# Shaping a minibinder for a DJ-1/PfpI domain protein

A histidine on a short helix marks this binding site, with a leucine beside it and methionines, a proline and a tyrosine on nearby loops. The target is a DJ-1/PfpI domain-containing protein from Eubacteriales, and the binder has 68 residues and three helices. Every structure and binding effect here is computed; none is measured.

Target: MKKEAVIFLAEGFEEVEALAVVDVLRRAGAVVRMVSVSGKKYVAGSHQICVQADEVFGEKTYEEADVVILPGGMPGTLHLKAHEGVRSVVKRAAKEKIVAAICAAPTVLADMGLLEGKEATCYPGMEKDMCKAVCREEKVVQSGNIITGRGLGTAIDFALKLTEVLFGREQEEKVRETIVYSAQE

Starting binder: QPQKLSPEQKAKLRKDYEKMADFMFNPKNPHYEDYLRQFGGENPSPTAKEAKEQFMKYFEKYPKEYYQ

Backbone model:
């Protein structure tokens, strides 16, 4: 069965964080659904890049997704935090699926009580909004089924970690080579 | 069908916007100048007050844009 990923796009989302994950996971062989939560398919990011989502929230169901992904960006993160449907999907996924959030978006997970006592990372300076998470400064942190990324500069690392978790190390290594990624010069 | 935020949900969203504006538009934030520029619109040198006004416009538009 193909792995399925859902990523939620709100007005003001971080364009690079979202699209890096979409691109890398699609290279890995995932079916990636970009879901607008703004009520229309075209979503303007935090730096005014307009992205056409694949669908609008509520058109389909989300319990079949193997991973649910929240990009950062302002005000996009605040819109995701306020969206009761997205919160419901994330809360359900956190039980038996993978939940991932990058940059400011880990604070959405913290607000839902999903990070208490867990190691996580977030955008620098937002640790006070991480509730009782054990905040780390690593590029990407995995705590069981929850994966968090530091920010835009670690978006590729975050996407490759998701690739490894969904498809395993061998597939992650192939994708890493294909995108010409190196952790050293 | 999209649903509008309740008065309580809207108040919480406004509080979250205010808190984020305080973080972004604080001169001690190492990214302060970038945040001002991001929310300056056509003004290349906005004040923190002007940038916050532009940021809060997203909040003012939220019910019309996100639950149609």

Labels such as H79 always mean target residues, while binder residues go by position. Each step edits the running best, initially the starting binder, and is compared with it.

## The H79 helix and the Y123 loop

Step 1 introduces L to E at position 13, Y to M at 58 and Y to K at 66. The old side chains rest on L78, on P75, and on E11, S38 and H79, respectively. What happens to binding?

Prediction: Binding decreases sharply, and no reliable pose emerges. Putting charges at two packing positions may be responsible, though the edits cannot be separated.

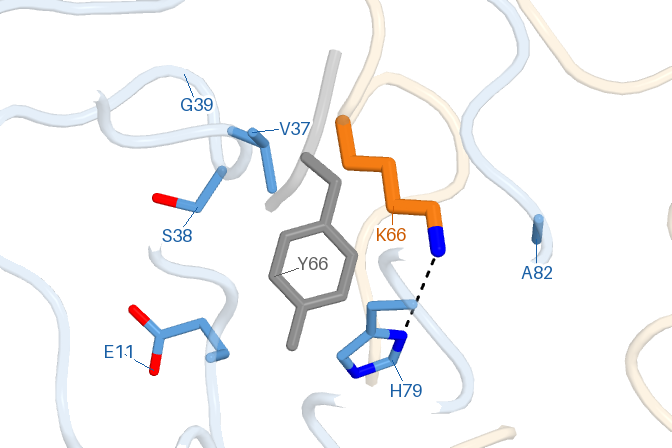
Y to K at position 66 near target E11, S38 and H79, with the old side chain gray, the new one orange and target residues blue. Here and below, any dashes link polar atoms that lie close in one sampled model; some don't hold up in repeat predictions, and the text doesn't count them.

Step 2 makes F to W at position 23, Y to F at 35, F to N at 55 and Y to W at 66. Position 23 lies against Y123, G125 and M126, 35 hydrogen-bonds to Y123, 55 covers P75, and 66 meets E11, S38 and H79. Gain, loss or no real change?

Prediction: A large loss, with no dependable complex. The tryptophans may be too bulky, or asparagine too polar to cover a proline.

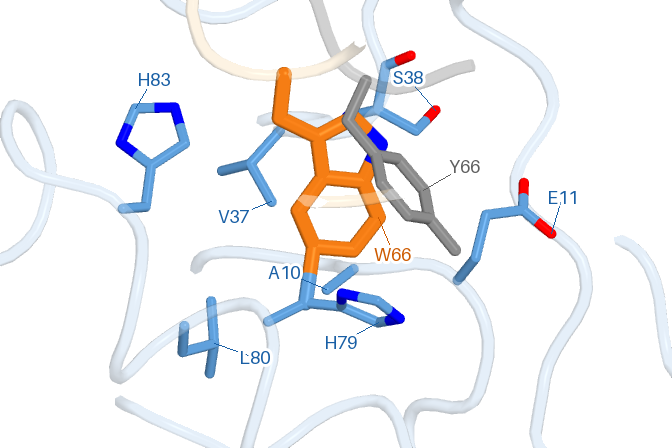
Y to W at position 66, with target E11, S38, H79 and H83.

Step 3 brings K to E at position 12, Y to F at 17 and F to L at 23. The lysine pairs with D111, the tyrosine packs on P75, L78 and H79 and hydrogen-bonds to H79, and the phenylalanine covers the Y123 loop. Is binding tightened or loosened?

Prediction: Much loosened, by the look of it, and the pose is uncertain. Charge reversal, a missing hydroxyl and a smaller side chain could each contribute.

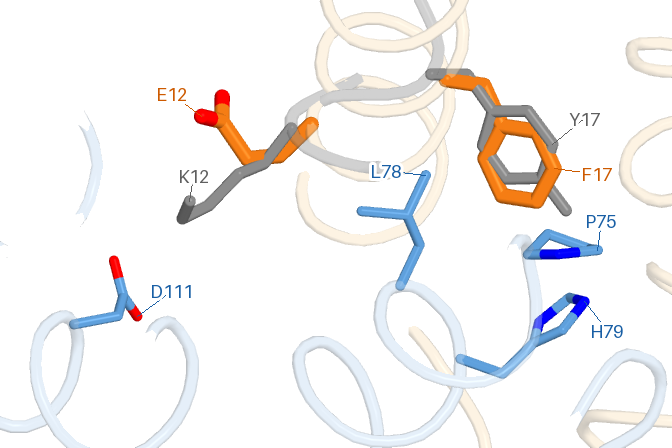
Y to F at position 17 and K to E at 12, with target P75, L78, H79 and D111.

Step 4 is Y to F at position 35 alone, in the second helix, where the tyrosine hydrogen-bonds to Y123. Would binding get stronger?

Prediction: Yes, and this becomes the running best. The phenylalanine packs on Y123, and position 3 gains contact with E84. Nonpolar packing seems to suit this spot better than the hydrogen bond, so step 2's loss probably comes from its other edits.

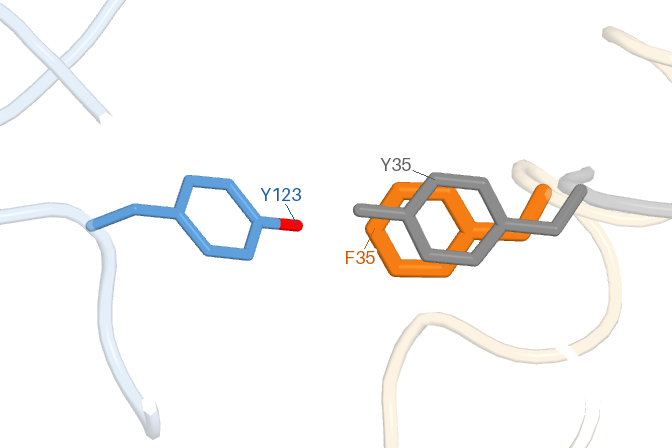
Y to F at position 35 beside target Y123.

## The methionines and the rim

Step 5 introduces Q to L at position 3, Y to M at 17, K to M at 19 and M to L at 20. Position 3 hydrogen-bonds to H83 and the backbone of A82 and E84, 17 sits on P75, L78 and H79, 19 pairs with D129, and 20 touches M74 and M126. What happens to binding?

Prediction: Binding falls steeply, leaving no trustworthy pose. Stripping several polar interactions at once is a plausible cause.

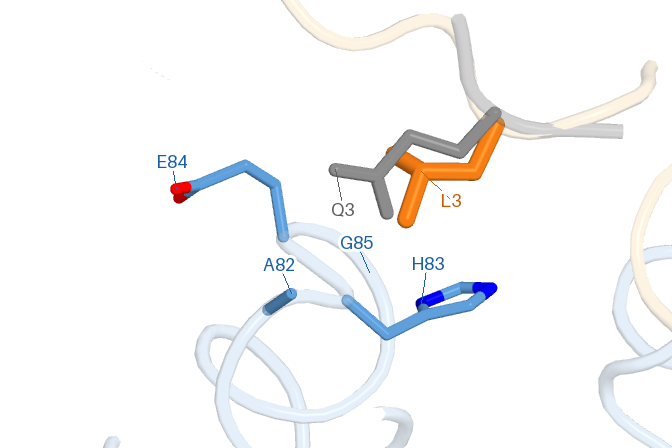
Q to L at position 3, overlaid on the earlier pose, with target A82, H83 and E84.

Step 6 makes K to H at position 12, D to G at 16 and Q to N at 38. Here the lysine lies near the like-charged K81, the aspartate forms a salt bridge with K81, and the glutamine leans on H47. Gain, loss or no real change?

Prediction: A large loss. The asparagine hydrogen-bonds to H47, but the histidine has no lasting contact and the glycine only grazes L78. Losing the salt bridge may matter, and glycine tends to destabilize helices.

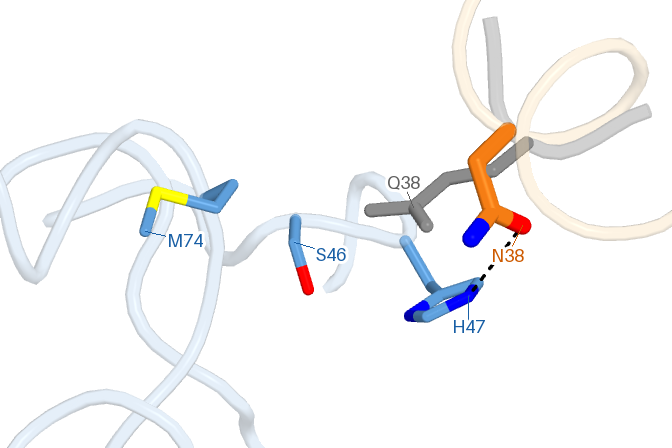
Q to N at position 38, with target S46, H47 and M74.

Step 7 brings N to D at position 26, K to E at 49, Y to L at 58 and P to S at 63. Only 58 has a steady target contact, with P75. Tightened or loosened?

Prediction: Tightened, it seems, and all four edits carry forward. The leucine still touches P75, and the tyrosine at 62 now reaches E11 and P75. The third helix may settle better, but no single edit can be credited.

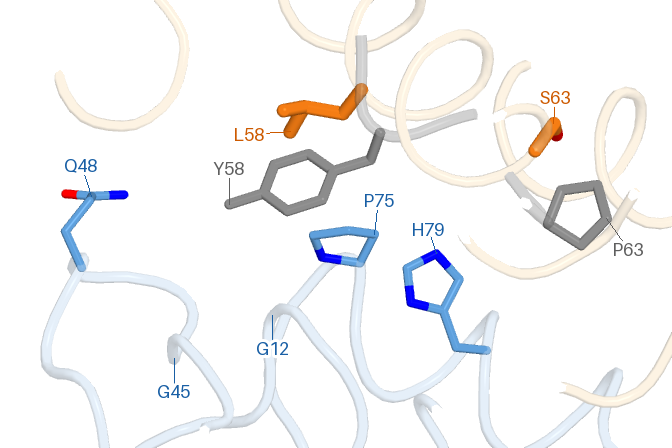
Y to L at position 58 and P to S at 63, with target P75 and H79.

Step 8 makes K to L at position 10, Y to L at 32 and D to Y at 34. None of these residues holds a contact with the target. Would binding get stronger?

Prediction: Yes, and this is the new running best. The new residues make no steady contacts either, and 58 leaves P75, so the contacts do not explain the gain.

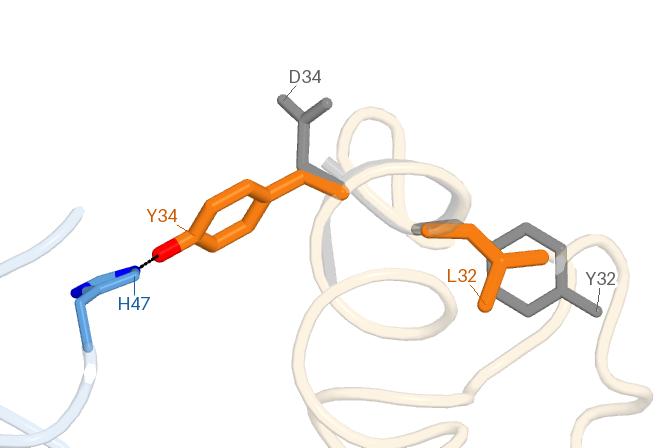
D to Y at position 34 and Y to L at 32, with target H47.

## Around L78, K81 and P75

Step 9 introduces D to I at position 16, M to L at 24 and Q to Y at 38. Position 16 pairs with K81, 24 touches M74, and 38 packs on H47 while hydrogen-bonding to the S46 backbone. What happens to binding?

Prediction: Binding decreases greatly, and the pose shifts. The tyrosine keeps both contacts and the isoleucine meets L78, K81 and A82, but 24 leaves M74 and 13 leaves L78. The added packing apparently cannot make up for these losses and the broken salt bridge.

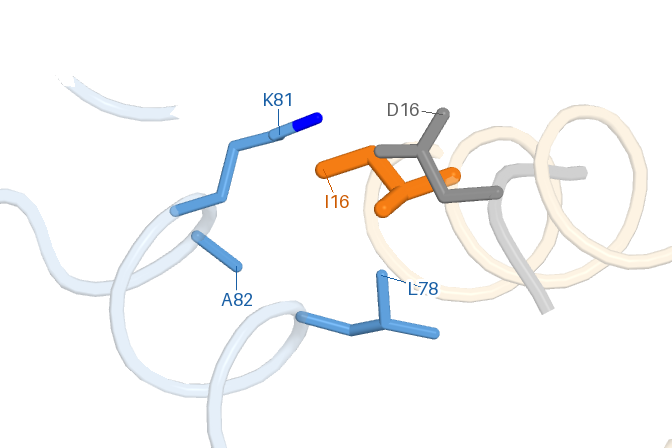
D to I at position 16, with target L78, K81 and A82.

Step 10 makes L to V at position 13, M to F at 20 and E to W at 65. These currently touch L78 and H79, touch M74 and M126, and pair with K40, respectively. Gain, loss or no real change?

Prediction: Loss. The phenylalanine adds L78 and D129 to its contacts, but the valine merely brushes A82, and the tryptophan trades a salt bridge for packing on K40. Valine is probably too short to stand in for leucine.

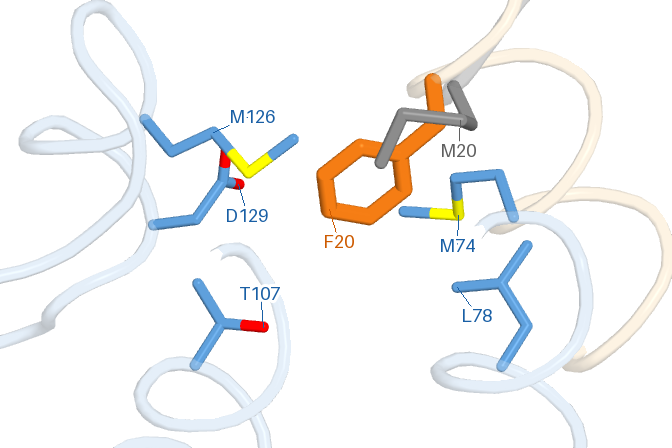
M to F at position 20, with target M74, L78, M126 and D129.

Step 11 brings M to L at position 20, Q to E at 38, F to M at 55 and E to S at 65. Their present partners are M74 and M126, S46 and H47, P75, and K40. Tightened or loosened?

Prediction: Greatly loosened, with no credible pose. Four contacts change together, so the cause stays open.

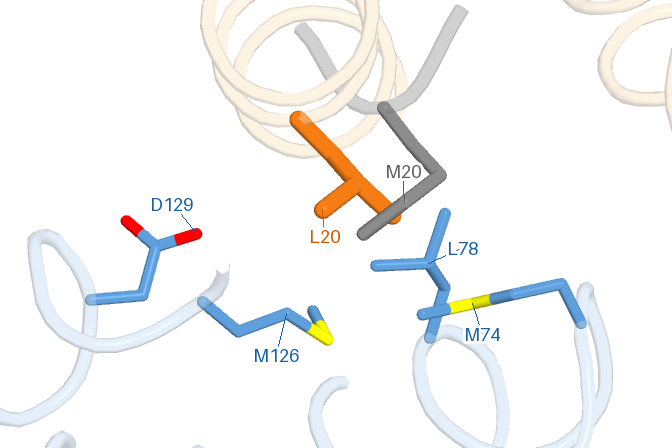
M to L at position 20, with target M74, L78 and M126.

Step 12 makes Q to R at position 1, D to Y at 16, Y to F at 17 and F to Y at 39. Position 1 skims G39 and V56, 16 pairs with K81, 17 packs on P75, L78 and H79 with a hydrogen bond to H79, and 39 touches M74. Would binding get stronger?

Prediction: No, it would weaken greatly. The arginine stays marginal, and 39 gains a hydrogen bond to the M74 backbone. Position 16 packs on K81 and A82 without a salt bridge, 17 loses its hydrogen bond, and 55 leaves P75. Those losses probably outweigh the new bond.

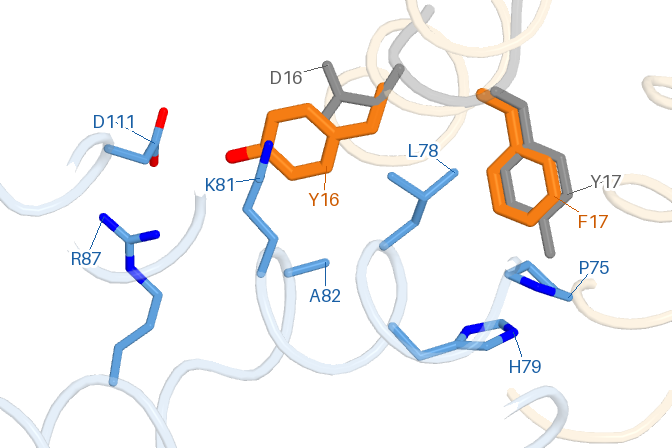
Y to F at position 17 and D to Y at 16, with target P75, L78, H79 and K81.

Step 13 introduces only L to Q at position 13, where the first helix presses on L78 and H79. What happens to binding?

Prediction: Binding decreases. The glutamine lies against A82 instead. This isolated edit suggests that leucine's nonpolar fit against L78 matters, in keeping with steps 1 and 10.

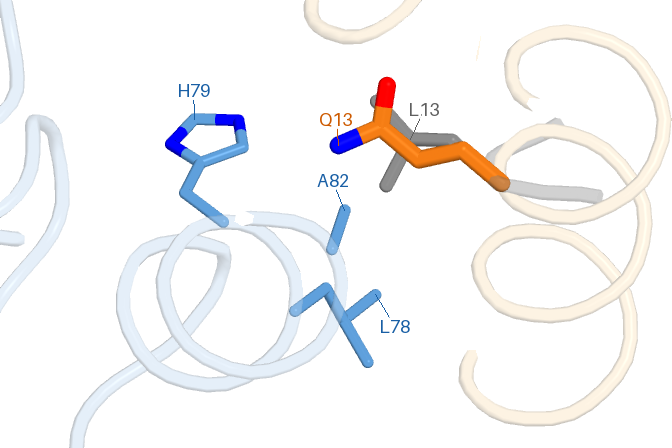
L to Q at position 13, with target L78, H79 and A82.

Step 14 makes M to W at position 20, H to M at 31, Y to V at 34 and Y to K at 62. Position 20 touches M74 and M126, 31 grazes Y123, 34 has no steady partner, and 62 spans E11, P75 and H79. Gain, loss or no real change?

Prediction: A large loss. The first three positions keep much the same contacts, while the lysine pairs with E11 but gives up P75 and H79. A salt bridge may be poor compensation for the ring, though tryptophan's bulk could also hurt.

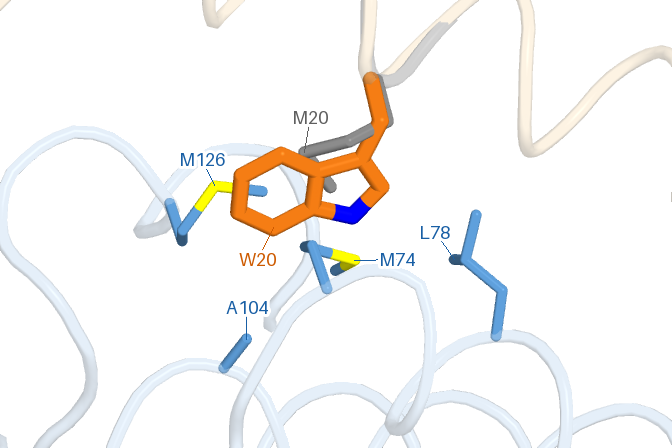
M to W at position 20, with target M74, L78 and M126.

Step 15 brings L to R at position 13, Q to N at 38, Y to R at 62 and E to L at 65. The old residues meet L78 and H79; S46 and H47; E11, P75 and H79; and K40. Tightened or loosened?

Prediction: Much loosened, by the look of it. The arginine at 13 pairs with D111 but abandons L78 and approaches the positive R87. Position 62 keeps only H79, now with a hydrogen bond, 38 scarcely reaches H47, and the K40 and K81 salt bridges vanish. The new polar contacts seem unable to replace what is lost.

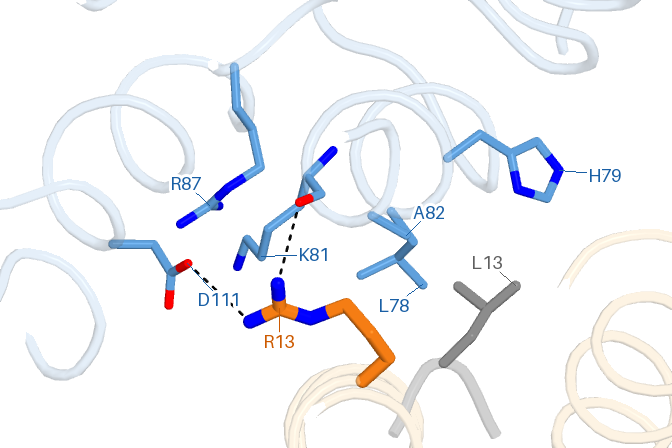
L to R at position 13, with target L78, K81, R87 and D111.

## The whole interface

The best design comes from step 8 and carries the edits of steps 4, 7 and 8. Its modelled interface is confident, and its predicted binding is far better than the starting binder's.

Final binder: QPQKLSPEQLAKLRKDYEKMADFMFDPKNPHLEYFLRQFGGENPSPTAEEAKEQFMKLFEKYSKEYYQ

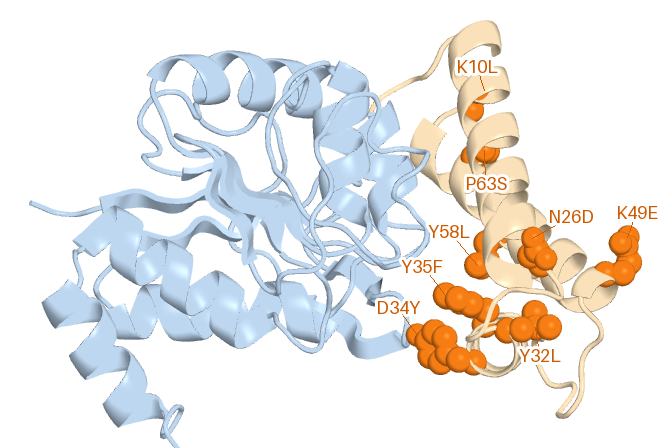
The final complex, with the target pale blue, the binder pale orange and side chains that differ from the start as orange spheres.

The predictions favor nonpolar cover for P75, L78 and H79: leucine at 13, tyrosine at 17 with its hydrogen bond, and aromatic rings at 55 and 62. They favor methionines at 20 and 24 against M74, and phenylalanines at 23 and 35 against Y123. At the rim, they favor acids at 16 and 65 facing K81 and K40, glutamine at 38 by S46 and H47, and tyrosine at 66 by E11.

Only the preferences at 13 and 35 rest on single edits; the others are inferred from combinations. The predictions argue against polar or shorter residues at 13, charges in place of the contacting rings, and extra bulk gained at the cost of a salt bridge.